The target is a NIPSNAP domain-containing protein from Pseudomonadota.

Target sequence: MIVEMRTYSLTPGSVSKWLRLYEEKGFPVHKEILGNLIGYFHTEIGDVNEVIHMWGYESFEDRQQRRAQLAKHADWQAFLADALPILQTQQIKILSCATFSPIR
Starting binder sequence: MTEEEEYAQKYPPQARALAQQLIAQGETVKRAFEFAEVVIEELEEQRMIRLVKQGVPVEEVLEREERRNERDKRELEREIERAARRRARRR

Modelled complex:
Amino acid sequence: MIVEMRTYSLTPGSVSKWLRLYEEKGFPVHKEILGNLIGYFHTEIGDVNEVIHMWGYESFEDRQQRRAQLAKHADWQAFLADALPILQTQQIKILSCATFSPIR
Amino acid sequence: MTEEEEYAQKYPPQARALAQQLIAQGETVKRAFEFAEVVIEELEEQRMIRLVKQGVPVEEVLEREERRNERDKRELEREIERAARRRARRR
């Protein structure tokens, strides 16, 4: 299993707005298509305008196919129309699991 | 088709140039395209964010990226076809 970690920096003060918007309009289609949410977090102390979320895939090919389906889905595009103005930056990391990780 | 051309068709067309550089440096075809796809996705998403910050309407940003992707995909398909014809002529 590979793990994709996405880190988004949001407009200051907008984490609660983002989480409500995502839960209502983004998460249902996101979870349906990607399938394996490992965790969705926001910073409590530190860079407080950030969300971090992690998704598991069987392979890079699995990730590619699922993300291609997501990108063209009408509900996802509608979510992006509301979500993109809130984003300031984003970063992507692809992670391998350590042998001792409870998630692997 | 070559292994490189098979992967190029399954990945974003913008990833091919970076993947070719990594292959030339000794990466496997598979790893080169895997790496290049992630880099390209990150850059494209950052570009969309910047356009929205500059005042471009979100719907227009999404449409521009889709048109760019389709244009680049057609160009890649033509390049692969030309390469296949060159290989056939050398036989």

Every structure and every effect on binding described here is computed, a judgment drawn from how a structure prediction model scored the interface, and none of it is measured.

## V58P

What happens when V58, at the start of the binder's helix 4, becomes proline?

Result: The predicted effect is positive, a plain gain, so P58 is carried forward into the template. V58 packs against the target's A81, L84 and P85. P58 keeps A81 and P85 but loses L84, while the binder's E59 and L62 now reach A81. The contacts alone don't settle the matter; one inference is that proline's rigid ring helps steady the start of the helix.

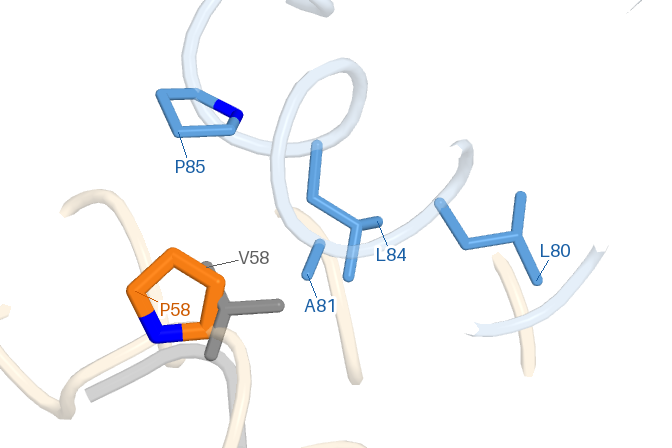
Close-up of V58P, with the old side chain in gray, the new one in orange and the target's L80, A81, L84 and P85 in blue. Each close-up shows one of several predicted models, with close polar atoms joined by dashes; some don't hold up in repeat predictions, and the text doesn't count them.

## E34L/E37I/I49E/P58R

Can helix 3 trade two acids for greasy side chains (E34L, E37I) while I49E and P58R put charge where there was none?

Result: This variant is strongly disfavored by the calculation, and the template stands. In the template, E34 packs on the target's F60, E37 forms a salt bridge with R63, I49 packs on L87, Q88 and T89, and P58 touches A81 and P85. The model finds no dependable placement for the variant, so its new contacts can't be read. A likely factor is the charge that E49 brings to a site where isoleucine made nonpolar contact, though the four substitutions can't be separated.

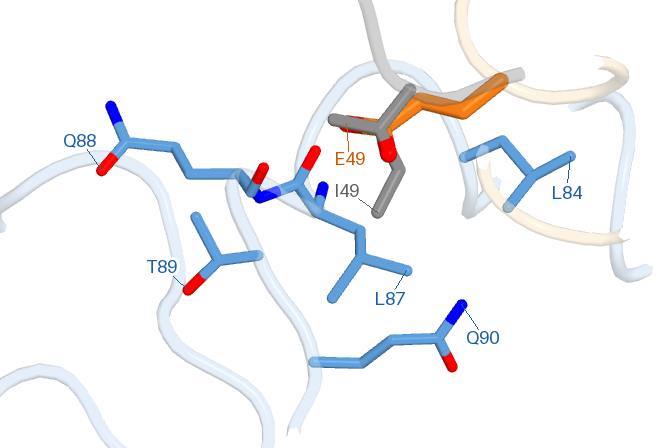
Close-up of I49E near the target's L84, L87, Q88, T89 and Q90.

## K10F/K53L/L62M/E66L

How much does the interface notice when K10F, K53L, L62M and E66L make four scattered positions more hydrophobic or keep them so?

Result: Taken together, they are predicted to be harmless, with no real change, and the template stays as it is. F10 keeps the hydrogen bond that the binder's backbone makes to the target's Q64. L53 gives up the lysine side chain's hydrogen bond to the backbone of Q88 and has only faint contact there. M62 still packs on L80, A81 and L84, and adds Q77; position 66 has no steady contact either way. Methionine is also flexible and nonpolar, which probably explains why it can stand in for leucine.

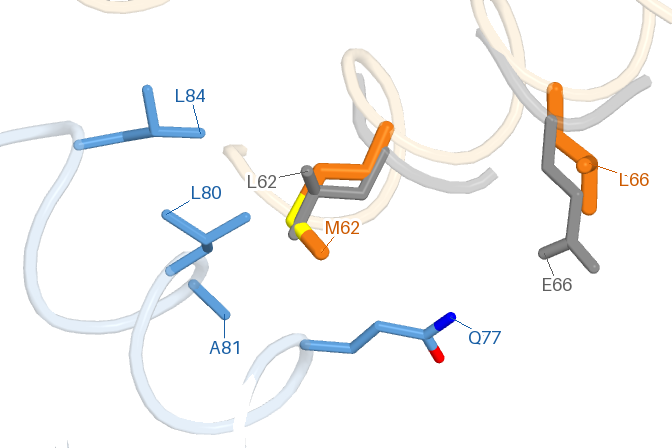
Close-up of L62M and E66L near the target's Q77, L80, A81 and L84.

## E42V/E45K/I49F/L62A

What if two helix 3 acids are replaced (E42V, E45K), I49F adds an aromatic ring and L62A trims a side chain on helix 4?

Result: A large predicted loss follows, and none of the four is kept. In the template, E42 bonds to the target's strand at Q90 and I92, E45 makes salt bridges with R6 and R67, and L62 packs on L80, A81 and L84. The variant has no trustworthy pose to compare. K45 would set a positive charge beside the target's arginines, a plausible source of repulsion, but the blame can't be assigned to any one change.

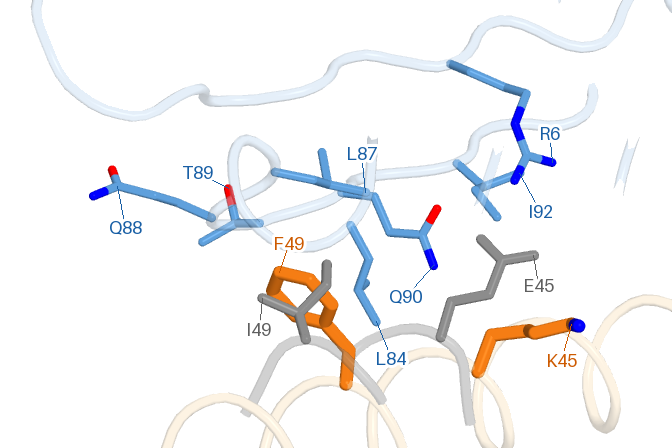
Close-up of I49F and E45K near the target's R6, L84, L87, Q88, T89, Q90 and I92.

## E41D/Q46N/E59R/E66Q

Do shorter side chains serve on helix 3 (E41D, Q46N) when helix 4 also changes, through E59R and E66Q?

Result: The calculation favors this variant by a plain margin, and all four substitutions join the template. D41 keeps the salt bridges to the target's R6, R63 and R67 and now also packs on I92. N46 holds the side-chain hydrogen bond to the backbone of Q90. R59 has only slight contact with A81, and Q66 only slight contact with Q77. Since the acid and the amide each keep their chemistry, the shorter side chains may simply fit well, but the gain belongs to the group.

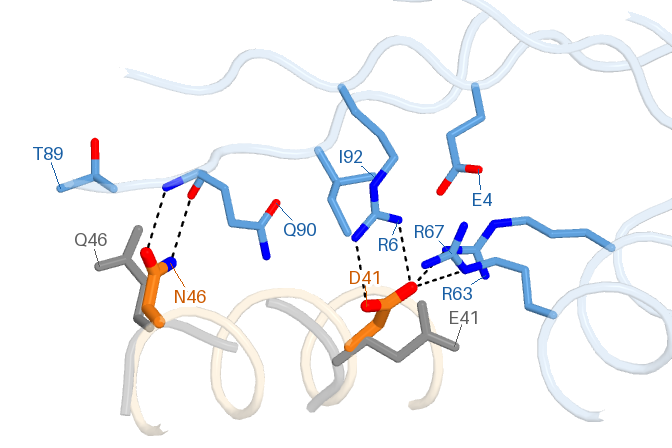
Close-up of E41D and Q46N near the target's E4, R6, R63, R67, T89, Q90 and I92.

## E37L/L62Y/N69L/R82K

Can E37L swap charge for grease and L62Y swap leucine for an aromatic, alongside N69L and R82K further along helix 4?

Result: The predicted effect is strongly negative, and the template is unchanged. L37 loses the salt bridge to the target's R63 and packs on F60 instead. Y62 gives up L80, A81 and L84 for Q77 and a hydrogen bond to the backbone of A71. Positions 69 and 82 have no steady contact before or after. Losing a charge pair and a nonpolar contact patch together probably hurts, in proportions the variant can't reveal.

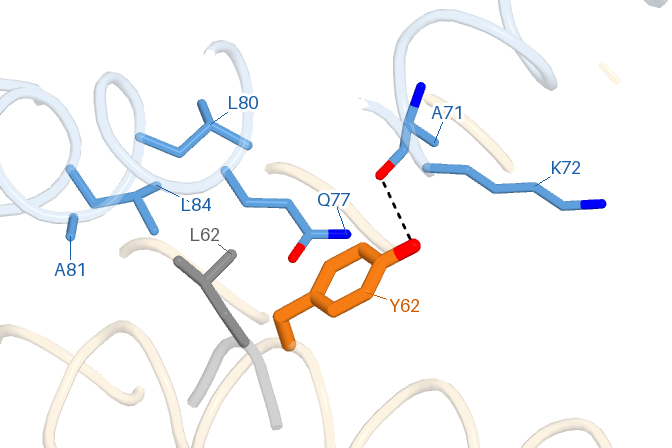
Close-up of L62Y near the target's A71, K72, Q77, L80, A81 and L84.

## R82A

Does it matter if R82, late in helix 4, loses its long charged side chain?

Result: It is predicted to be harmless, essentially level with the template, which is kept. Neither R82 nor A82 has a steady contact with the target, which fits the lack of any effect.

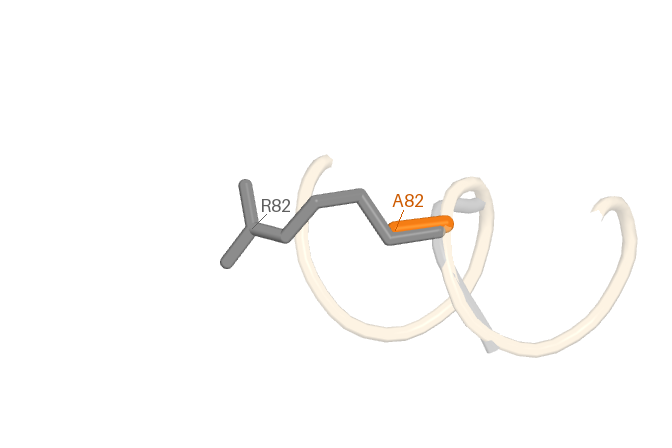
Close-up of R82A, where no target residue is close enough to be drawn.

## A19G/D41E/N46Q/P58V

What happens when D41E, N46Q and P58V restore three of the starting residues, and A19G loosens helix 2?

Result: A large predicted loss, so the template keeps D41, N46 and P58. Yet the contacts look much alike: E41 still pairs with the target's R6, R63 and R67, though it no longer packs on I92; Q46 still bonds to the backbone of Q90; and V58 regains L84. The contacts don't explain a drop this large. Glycine's flexibility within a helix may contribute, as may the loss of the three carried residues.

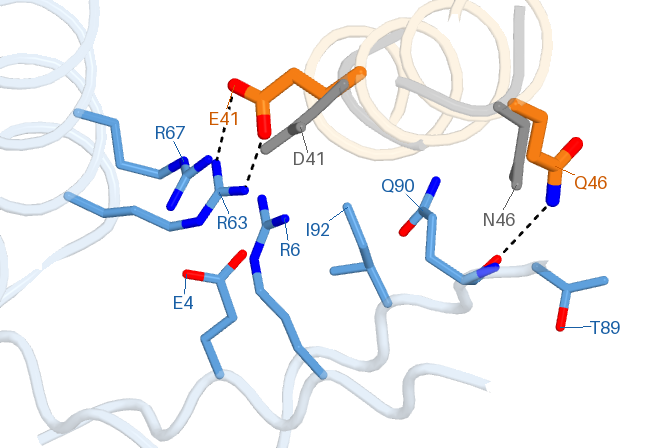
Close-up of D41E and N46Q near the target's E4, R6, R63, R67, T89, Q90 and I92.

## K10I

Is the positive charge of K10, on helix 1, needed?

Result: The calculation calls it neutral, and K10 stays in the template. The salt bridge to the target's E61 disappears, but the binder's backbone still bonds to Q64, and P12 now packs on Q64 too. The charge pair is probably worth little here.

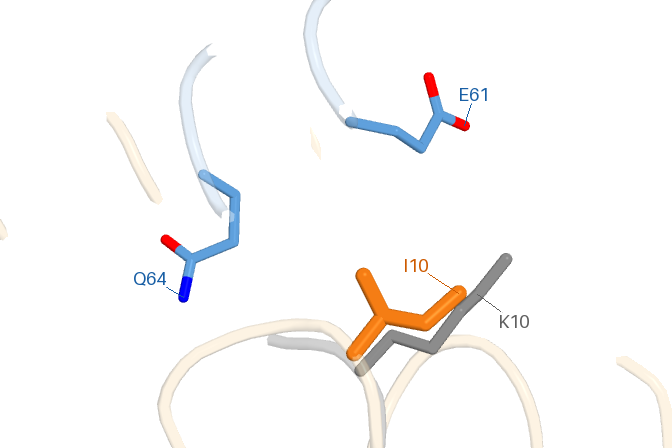
Close-up of K10I near the target's E61 and Q64.

## K53H

Can a histidine take over from K53 near the end of helix 3?

Result: No meaningful change is predicted, and the template is retained. K53 packs on the target's Q88 and bonds to its backbone; H53 bonds to the backbone of L87 instead. One polar contact seems to replace another.

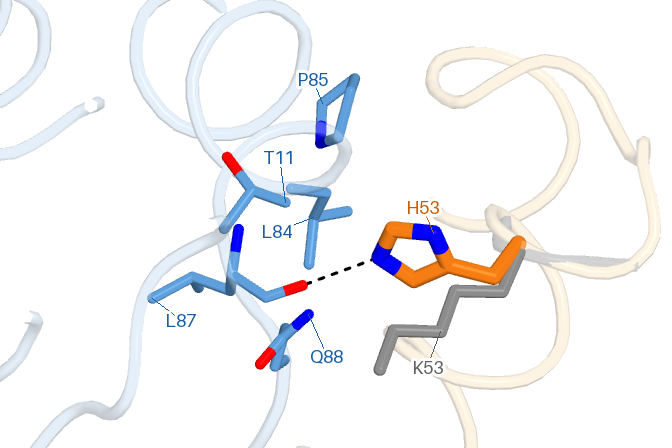
Close-up of K53H near the target's T11, L84, P85, L87 and Q88.

## E79D

What does shortening an acid at position 79 of helix 4 do?

Result: It is predicted to be harmless, on a par with the template, which doesn't change. Neither E79 nor D79 has a steady contact with the target, and the charge is the same.

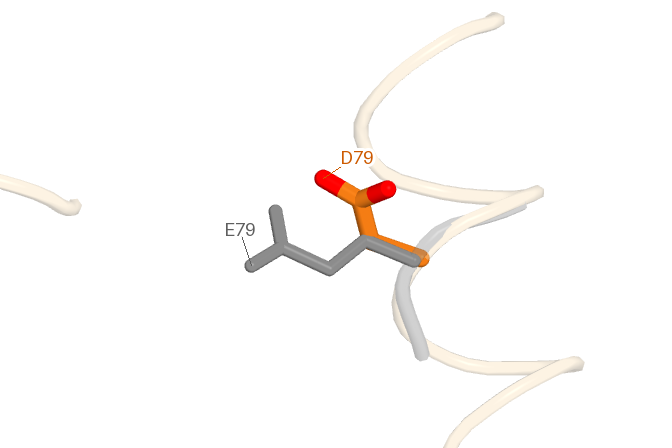
Close-up of E79D, where no target residue is close enough to be drawn.

## K10E/P12F/E42Q/P58M

What if K10E reverses a charge, P12F enlarges a loop residue, E42Q removes a charge and P58M replaces the proline?

Result: The variant is heavily disfavored, and the template stands. E10 loses both the salt bridge to the target's E61 and the backbone bond to Q64, and F12 finds no steady contact. Q42 keeps its side-chain bond to the backbone of I92, but the binder's backbone bond to Q90 is gone. M58 packs on A81 and L84, no longer on P85. An acid at position 10 probably repels E61, though the loss is shared among four changes.

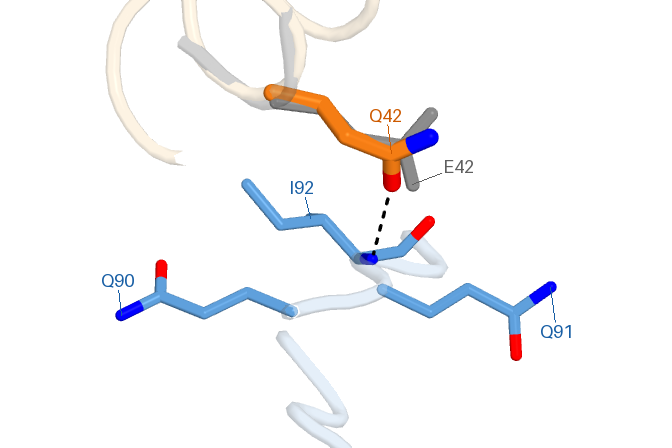
Close-up of E42Q near the target's Q90, Q91 and I92.

## K10E/D41P/I49V/L62R

Can the binder absorb K10E again, with D41P in the middle of helix 3, I49V, and L62R on helix 4?

Result: A large predicted loss, and nothing is carried forward. No reliable pose emerges, so only the template's contacts can be discussed: D41 faces the target's R6, R63 and R67, while L62 packs on L80, A81 and L84. P41 can't supply the negative charge, and proline tends to disrupt the middle of a helix, so it is a reasonable suspect, not a proven one.

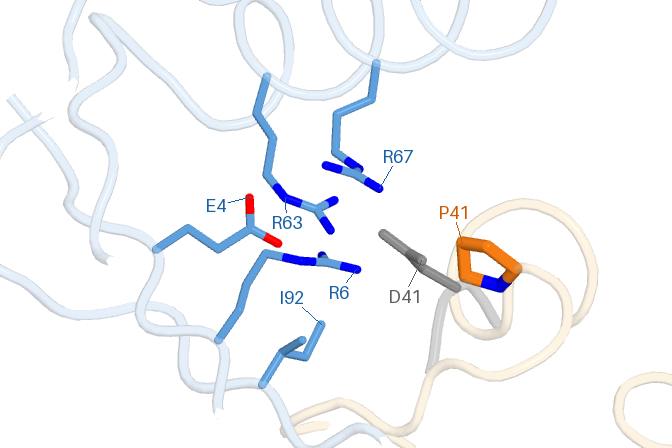
Close-up of D41P near the target's E4, R6, R63, R67 and I92.

## Q66E

Does it matter whether position 66, on helix 4, carries an amide or its original acid?

Result: The calculation sees no real difference, and Q66 remains. Both side chains make only slight contact with the target's Q77, so there is little to gain or lose.

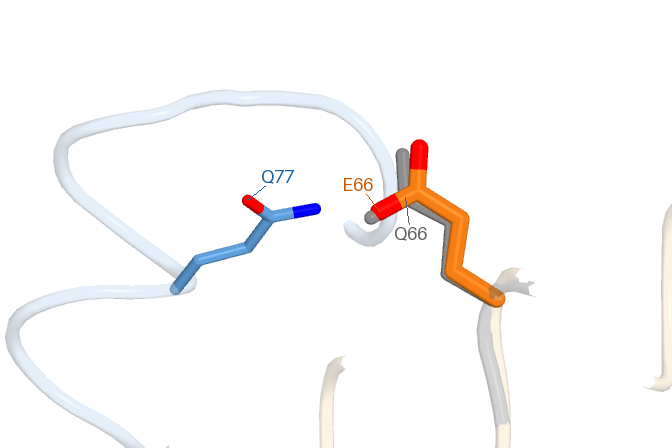
Close-up of Q66E near the target's Q77.

## P12R/V38L/D41Y/I49L

Could helix 3 work with D41Y and the modest reshapings V38L and I49L, while P12R adds charge in the loop?

Result: The predicted effect is strongly negative, and the template holds. Y41 bonds to and packs on the target's R6 but forms no salt bridges with R6, R63 or R67. L38 swaps I92 for F60, L49 loses Q88, and E37's salt bridge with R63 disappears. The missing negative charge at 41 likely matters, but it isn't tested alone.

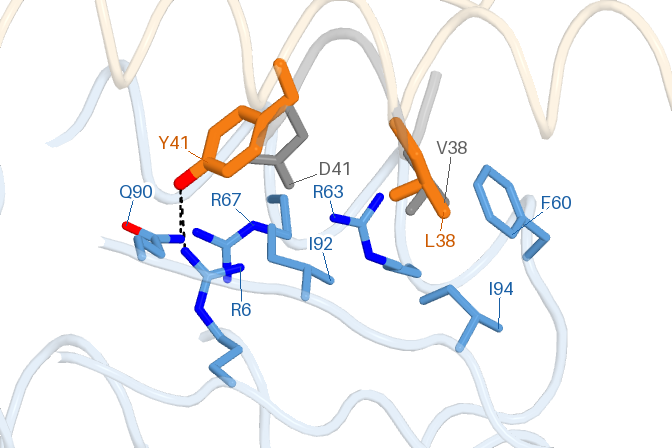
Close-up of D41Y and V38L near the target's R6, F60, R63, R67, Q90, I92 and I94.

## R31S/D41T/I49W/P58Q

What becomes of the interface with R31S, D41T, I49W and P58Q?

Result: It is a large predicted loss, and the template is untouched. The model offers no dependable pose. T41 is uncharged and can't form the salt bridges D41 makes with the target's arginines, while W49 is far larger than the isoleucine that packs on L87, Q88 and T89. Either could contribute.

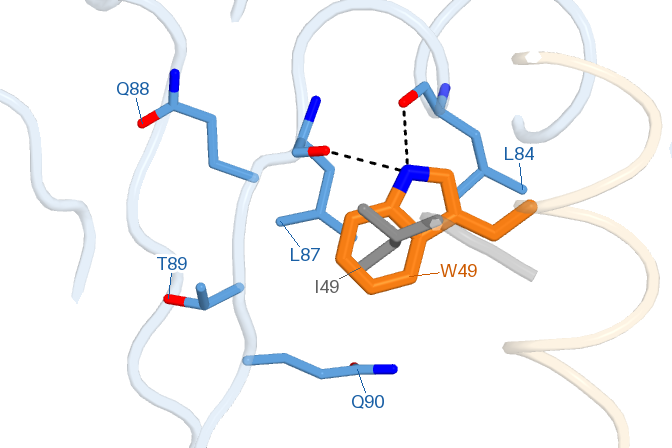
Close-up of I49W near the target's L84, L87, Q88, T89 and Q90.

## I49H

What does histidine do at position 49 when nothing else changes?

Result: On its own, this substitution is predicted to be very harmful, and I49 stays. H49 still packs on the target's L87 and Q88 and even gains a hydrogen bond to the backbone of L87, but it loses T89, and K53 loses its contacts with Q88. The extra bond evidently doesn't compensate; a polar ring is probably a poor replacement for a compact nonpolar side chain here.

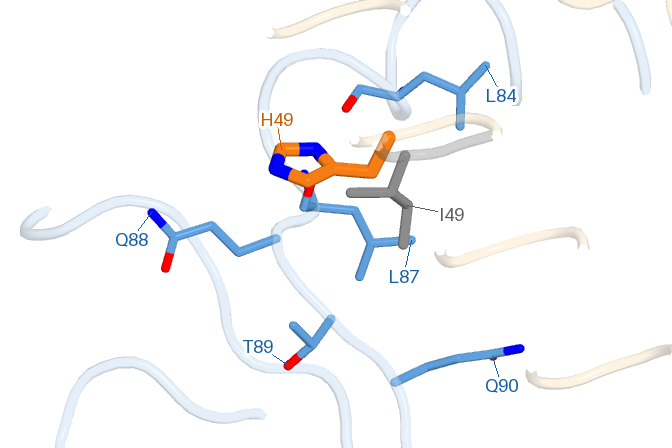
Close-up of I49H near the target's L84, L87, Q88, T89 and Q90.

## The best design and its lessons

The best design carries V58P, E41D, Q46N, E59R and E66Q, a large predicted gain over the starting binder.

Final binder sequence: MTEEEEYAQKYPPQARALAQQLIAQGETVKRAFEFAEVVIDELEENRMIRLVKQGVPPREVLEREQRRNERDKRELEREIERAARRRARRR

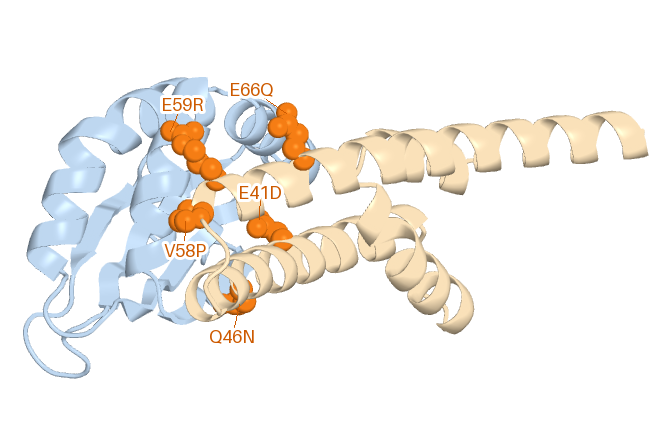
The whole final complex, with the target in pale blue, the binder in pale orange and the side chains that differ from the start as orange spheres.

What does this target want from a binder? The predictions favor a helix 3 that lies along the target's strand and its arginines. Position 49 gives the clearest lesson: keep isoleucine, since histidine alone is very costly and every other replacement appears only in variants that lose badly. Position 41 seems to want a short acid facing R6, R63 and R67; proline, tyrosine and threonine all occur in losing groups. Acids at 37 and 45 also suit the arginines, while E42 and N46 bond to the strand's backbone, though none of these four is tested alone.

On helix 4, proline at 58 is favored over valine by a direct comparison. Position 62 appears to need a flexible, nonpolar side chain against L80, A81 and L84: methionine is tolerated in a neutral group, whereas alanine, tyrosine and arginine appear only in losing ones.

Other positions are forgiving. K10 can become isoleucine and K53 histidine without predicted harm, and 66, 79 and 82 accept the single changes tried. What to avoid, then, is polarity at 49 and, more tentatively, losing the acid at 41 or placing an acid at 10, near the target's E61.